The target is a YbgC/FadM family acyl-CoA thioesterase from Campylobacterales: MRLRVYYEDTDCGGIVYHANYFKYCERARSEVFFKAHLIPQDQEHAFVIQSLQAQFGAPAMLGDSLEVQTQLLALKKVSVSLQQEIFKITSQKPELLFSMQIKIGFIHLPTKTATRIPPHFVRLLHGLQ

The starting design is a 79-residue minibinder: SNRLTLLATTRANGRRTREVISVGDADFLEAVEVVIKRLRLRGYDVTITARELPPDPADPDTIIFLIEVVLENEDAAAQ

Folding the sequences together gives this model.
Amino acid sequence: MRLRVYYEDTDCGGIVYHANYFKYCERARSEVFFKAHLIPQDQEHAFVIQSLQAQFGAPAMLGDSLEVQTQLLALKKVSVSLQQEIFKITSQKPELLFSMQIKIGFIHLPTKTATRIPPHFVRLLHGLQ
Amino acid sequence: SNRLTLLATTRANGRRTREVISVGDADFLEAVEVVIKRLRLRGYDVTITARELPPDPADPDTIIFLIEVVLENEDAAAQ
Repeated sequence: MRLRVYYEDTDCGGIVYHANYFKYCERARSEVFFKAHLIPQDQEHAFVIQSLQAQFGAPAMLGDSLEVQTQLLALKKVSVSLQQEIFKITSQKPELLFSMQIKIGFIHLPTKTATRIPPHFVRLLHGLQ
Repeated sequence: SNRLTLLATTRANGRRTREVISVGDADFLEAVEVVIKRLRLRGYDVTITARELPPDPADPDTIIFLIEVVLENEDAAAQ
């Protein structure tokens, strides 16, 4: 997934707010489902973040072109673990700015219990390999 | 809505400090954002780890997040 950094993403010095990196990664995860004309939830279930570890390198700046890459680390019955990376795209080699490992559970929202990921979602998530 | 409690831990140069932050109704990423704002993170070379802890049996309705921030150098903290 590619995006540009706009004023709304940055502080007055033109540096992207730390929290926005998580939003860019969420959009990239959701795009996996949207491109297949699916919504990553149903009436009572949603993917819910259980844990993450994020490493911030050099900052993204106003006007930068970014690419979010998403890789499957593990796919279990009720959860998925992903590697997500944000690169600054330049005329030269892309520069890694941000790296994250994230674990996401498929949760029945009324009971807050882990539930089996439906087979059609499993097929989409396997496509990230 | 359940009350959220954040256990924020900052590590710099091997020193660990712990802060308890009570937050109203917030989701996982909003809780992380609260910690980022409290620490006034402006620099980079920062590692953030976040996870939900098991509830305290004495207060089972409170959701607890453990959020750890590791500063690779002290310049990553707000001045």

The site has two parts. One is a target strand running from Ile49 to Phe56, which pairs with the binder's third strand through backbone hydrogen bonds. The other is a target helix carrying His18, Ala19 and Phe22, which meets the binder's first helix and the loop after it. All structures and binding effects described here are computed rather than measured.

Each trial makes one change to the working design, the best design so far.

## Trial 1: L41V

Applied to the starting design, L41V is predicted to be binding-neutral. Leu41, in the binder's loop, rests against target His18, and valine does the same. The shorter branched side chain appears to supply enough hydrophobic surface, but it offers no gain, so Leu41 stays.

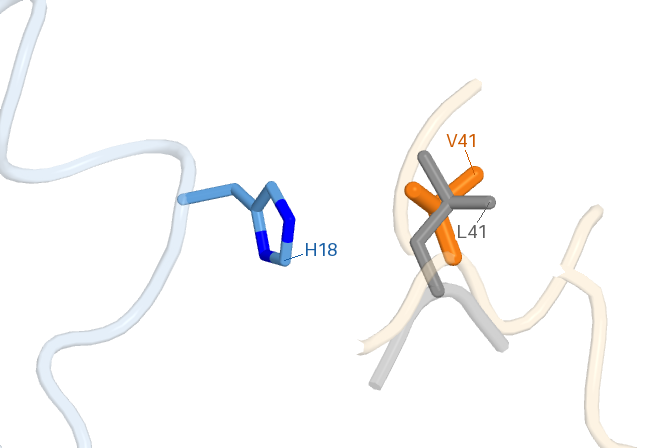
L41V beside target His18, with the old side chain in gray, the new one in orange and target residues in blue. Each close-up shows one of several predicted models, with close polar atoms joined by dashes; the text follows the consensus of the predictions, so the two can differ.

## Trial 2: Y44P

Introducing Y44P is expected to raise binding greatly. Binder Tyr44 lies against Gly57 and Pro59 in a target loop, whereas proline only grazes Phe56, Gly57 and Ala58. Added contact therefore cannot explain the gain. Proline restricts the backbone and may hold the binder's loop in a shape suited to the strand pairing that follows. Y44P enters the working design.

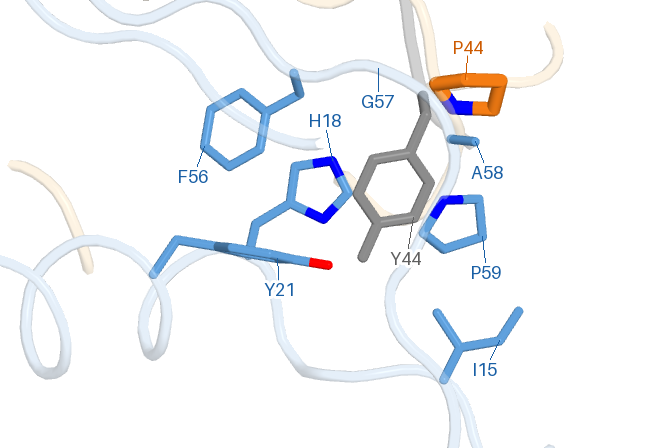
Y44P with target Ile15, His18, Tyr21 and Phe56 through Pro59.

## Trial 3: P44T

With P44T on the binder, predicted affinity decreases relative to the working design. Threonine still brushes target Phe56 and Gly57 but loses Ala58, while binder Leu41 gains a backbone hydrogen bond to target His18. That bond does not compensate, which supports the idea that proline's rigidity is what counts. Pro44 stays.

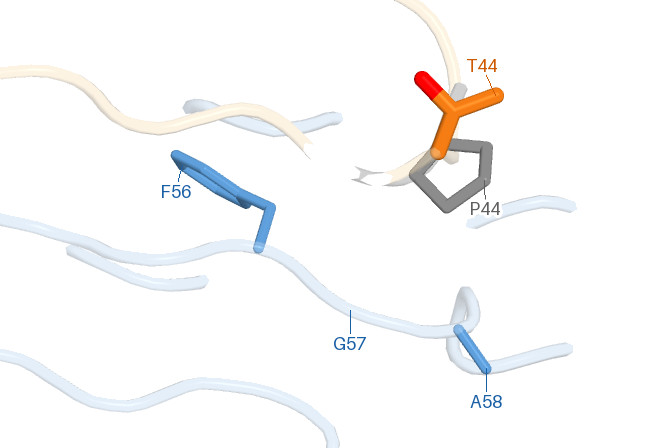
P44T with target Phe56, Gly57 and Ala58.

## Trial 4: L41A

L41A sends modelled binding far below that of the working design. Binder Leu41 now makes only glancing contact with target His18, as does alanine, so the contacts do not explain the loss. Since valine is tolerated in the starting design, the loop may need some hydrophobic bulk here to keep its shape. Leu41 is retained.

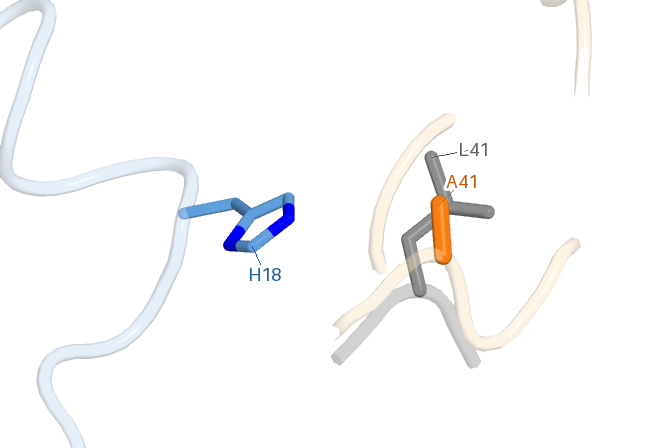
L41A with target His18.

## Trial 5: E33D

The E33D variant's predicted affinity is maintained. Glu33, on the binder's first helix, sits against target Ala19. Aspartate keeps that contact and the negative charge, and adds a hydrogen bond to target Tyr17. Such a bond must compete with water, and aspartate is a poorer helix former, either of which could cancel the benefit. Glu33 stays.

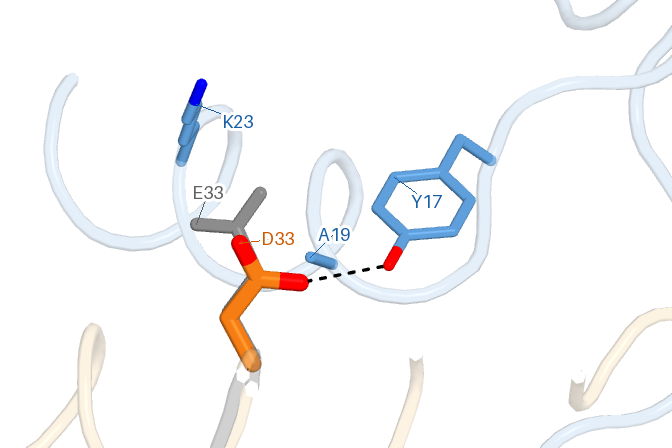
E33D with target Tyr17, Ala19 and Lys23.

## Trial 6: A50S

Applied to the working design, A50S is predicted to disfavor binding strongly. Ala50, in the binder's third strand, both pairs with the backbone of target Leu52 and packs against it. Serine preserves these contacts, though neighboring Arg51 loses its contact with target Ser51. A likely cost is placing a hydroxyl against leucine, whose side chain cannot hydrogen bond. Ala50 is kept.

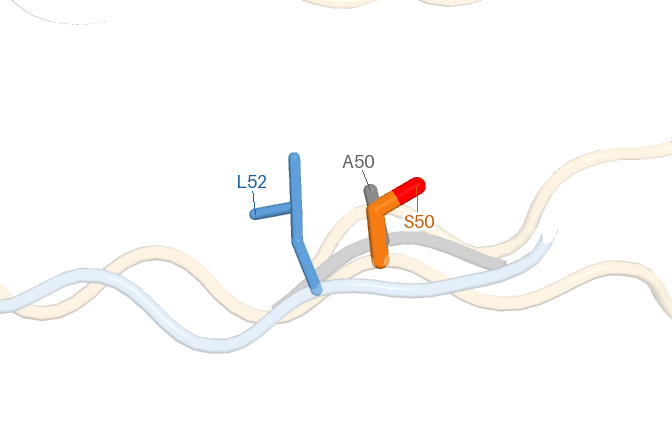
A50S with target Leu52.

## Trial 7: V46Y

Introducing V46Y is expected to lower binding. Val46, on the same binder strand, meets target Phe56 through both backbone pairing and packing. Tyrosine keeps both and reaches target His18, touching it and forming a hydrogen bond. However, binder Gly43 loses its backbone bond to that histidine, suggesting that the large ring disturbs a better arrangement. Val46 remains.

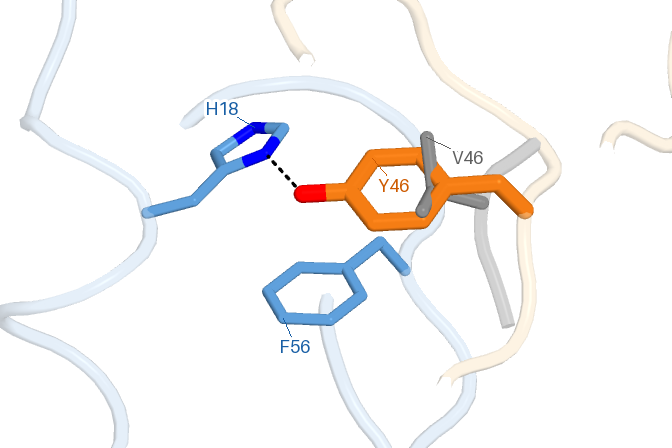
V46Y with target His18 and Phe56.

## Trial 8: F28L

With F28L on the binder, computed affinity increases relative to the working design. Phe28, on the first helix, spreads across target Ile49, Gln50, Ser51 and Leu52, while leucine contacts only Ile49 and Ser51. The smaller, more flexible side chain may fit against the strand with less strain while staying hydrophobic. F28L is carried forward with Y44P.

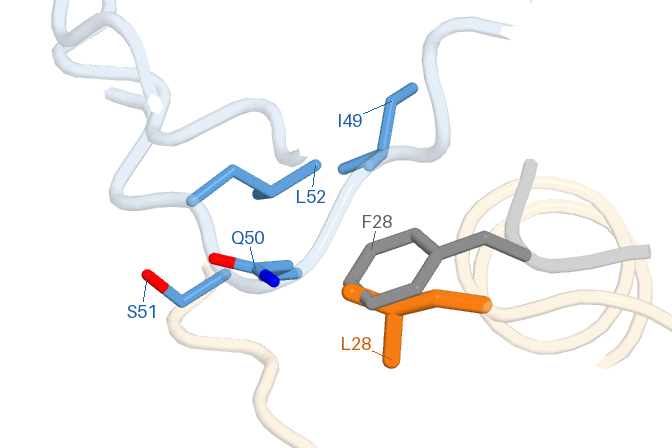
F28L with target Ile49, Gln50, Ser51 and Leu52.

## Trial 9: D45G

D45G leaves modelled binding flat against the working design. Binder Asp45 pairs with target Phe56 through backbone atoms, which glycine also provides, and adjacent Pro44 now settles against target Gly57. The acidic side chain seems to contribute little. With no gain from removing it, Asp45 stays.

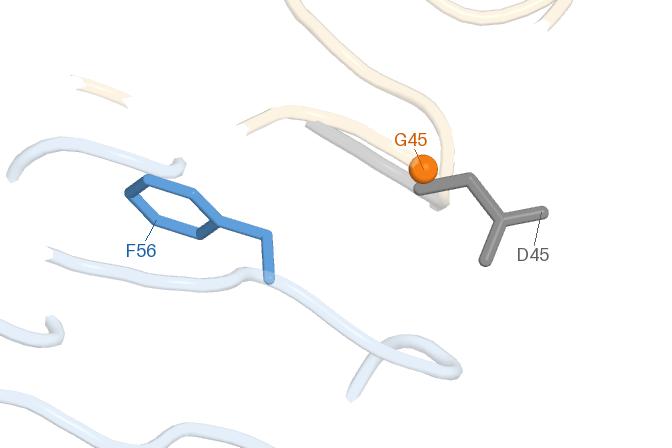
D45G with target Phe56.

## Trial 10: L28T

The L28T variant's predicted affinity decreases sharply. Binder Leu28 contacts target Ile49 and Ser51. Threonine keeps Ile49 and hydrogen bonds to its backbone, but no longer reaches Ser51. Taken with the phenylalanine result, this suggests a need for a medium-sized hydrophobic group that a polar bond cannot replace. Leu28 is retained.

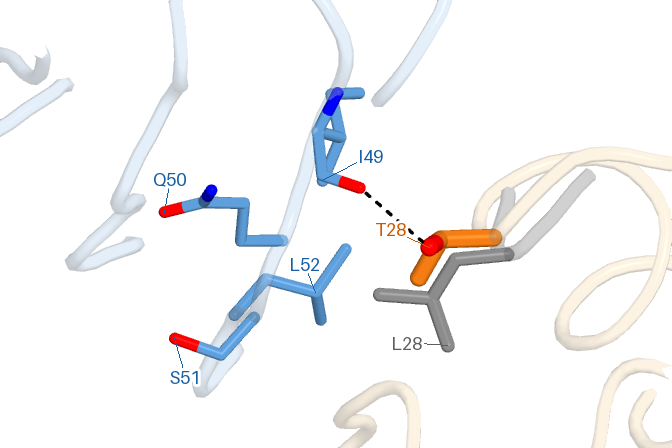
L28T with target Ile49, Gln50, Ser51 and Leu52.

## Trial 11: I63K

Applied to the working design, I63K is predicted to disfavor binding. Position 63 lies in the binder's fourth strand, where neither residue holds a lasting contact with the target, so the cause is unclear. Lysine might be repelled by target Lys112, or support the binder's sheet less well than isoleucine. Ile63 stays.

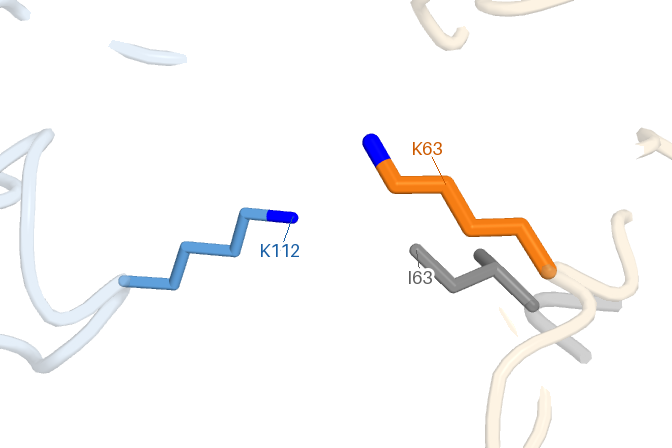
I63K with target Lys112.

## Trial 12: R51Q

Introducing R51Q is expected to lower binding. Arg51, in the binder's pairing strand, lies against target Ser51, and so does glutamine. The change shortens the side chain and removes a positive charge, but the contacts give no reason for the loss. Arg51 is kept.

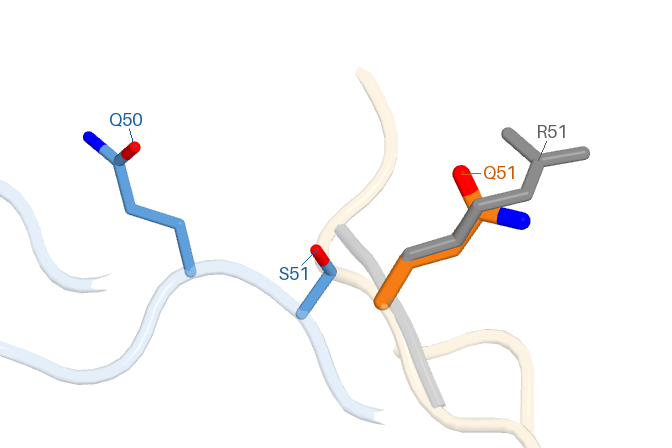
R51Q with target Gln50 and Ser51.

## Trial 13: R51L

With R51L on the binder, computed affinity decreases relative to the working design. Leucine also preserves the contact with target Ser51, leaving this loss unexplained as well. A hydrophobic replacement appears to be no remedy for whatever disadvantages glutamine. Arg51 again stays.

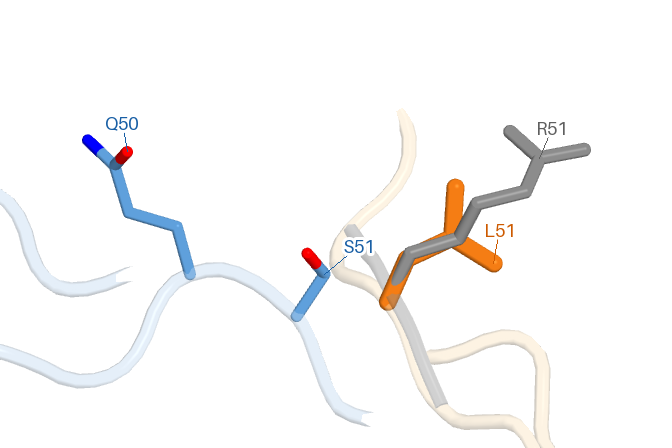
R51L with target Gln50 and Ser51.

## Trial 14: I36N

I36N takes modelled binding down steeply from the working design. Ile36, on the binder's first helix, now covers His18 and Ala19 of the target helix. Asparagine retains only His18, although binder Arg42 gains a backbone hydrogen bond to that residue and Pro44 gains packing against target Gly57. Putting a polar amide between the two helices probably costs much more than these contacts return. Ile36 remains.

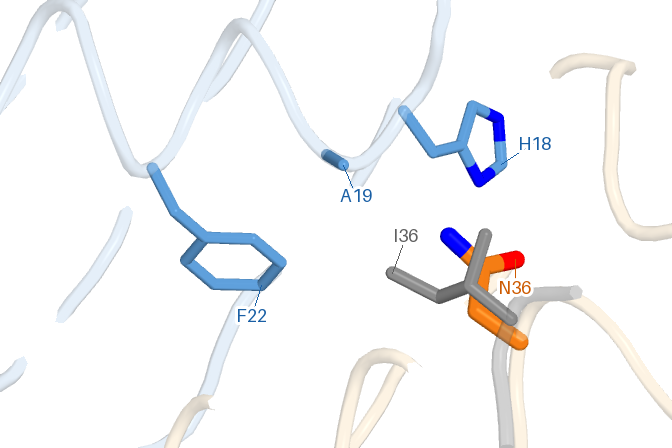
I36N with target His18, Ala19 and Phe22.

## Trial 15: T5I

The T5I variant's predicted affinity increases. Neither threonine nor isoleucine at this position in the binder's first strand makes a persistent target contact. Elsewhere, binder Glu52 gains a backbone hydrogen bond with target Gln50, extending the strand pairing. Isoleucine may act indirectly by steadying the binder's sheet. T5I joins the working design.

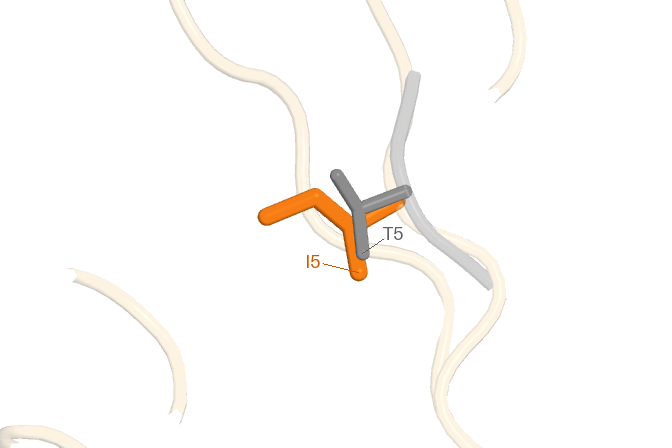
T5I, with no target residue close enough to be drawn.

## Trial 16: D45K

Applied to the working design, D45K is predicted to be binding-neutral. Lysine reverses the charge of binder Asp45 yet keeps its backbone pairing with target Phe56. As with glycine, the result suggests that this position works through its main chain. Asp45 stays.

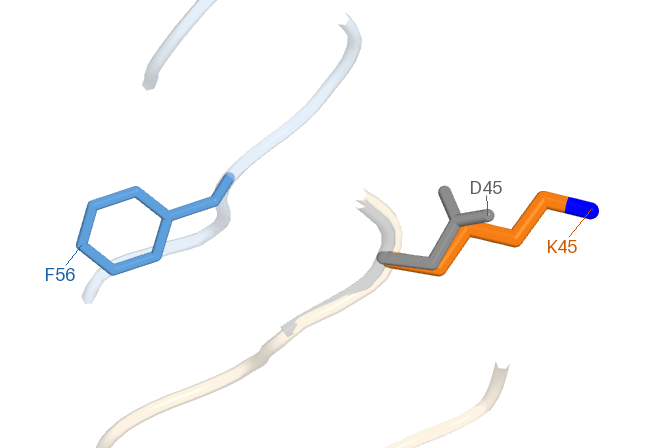
D45K with target Phe56.

## Trial 17: R51A

Introducing R51A is expected to leave binding intact. Alanine contacts target Ser51 as binder Arg51 does, so neither length nor positive charge seems essential. Glutamine and leucine may carry costs of their own, though their trials lack T5I and the comparison is imperfect. Arg51 is retained.

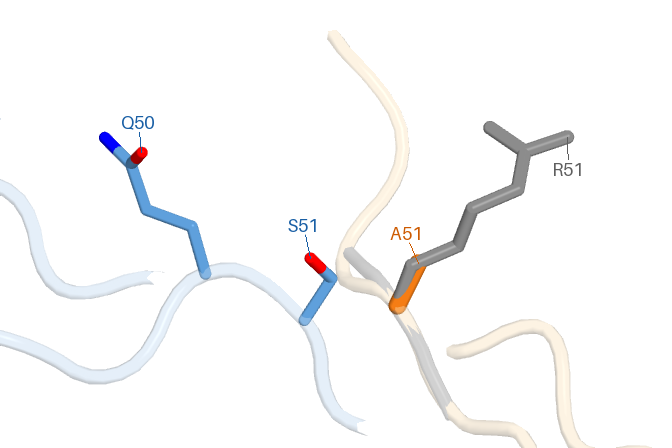
R51A with target Gln50 and Ser51.

## The resulting design

The best design overall is T5I+F28L+Y44P, predicted to bind far better than the start: SNRLILLATTRANGRRTREVISVGDADLLEAVEVVIKRLRLRGPDVTITARELPPDPADPDTIIFLIEVVLENEDAAAQ

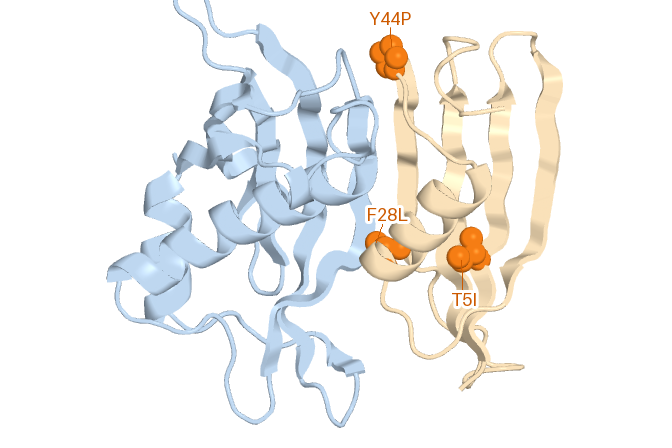
The whole final complex, with the target in pale blue, the binder in pale orange and the side chains that differ from the start as orange spheres.

The predictions favor a binder that pairs along the target's strand. In the confidently modelled final interface, binder Asp45 and Val46 bond to the backbone of target Phe56, Ile48 to Ala54, Ala50 to Leu52, and Glu52 to Gln50. Nonpolar side chains accompany this pairing: valine is preferred to tyrosine at 46, and alanine strongly preferred to serine at 50. Position 45 tolerates glycine or either charge, while 51 accepts arginine or alanine and fares worse with glutamine or leucine.

On the binder's helix, the predictions favor hydrophobic side chains of suitable size, with Leu28 against target Ile49 and Ser51, and Ile36 against His18 and Ala19. Binder Leu29 and Val32 cover target Phe22, and Arg42 forms a salt bridge with target Asp11, though these positions are untested. The loop does best with proline at 44 and more bulk than alanine at 41. Away from direct contact, isoleucine is favored at 5 and 63.

Above all, the predictions argue against polar replacements at binder positions 28, 36 and 50, and against giving up good hydrophobic fit for an extra hydrogen bond.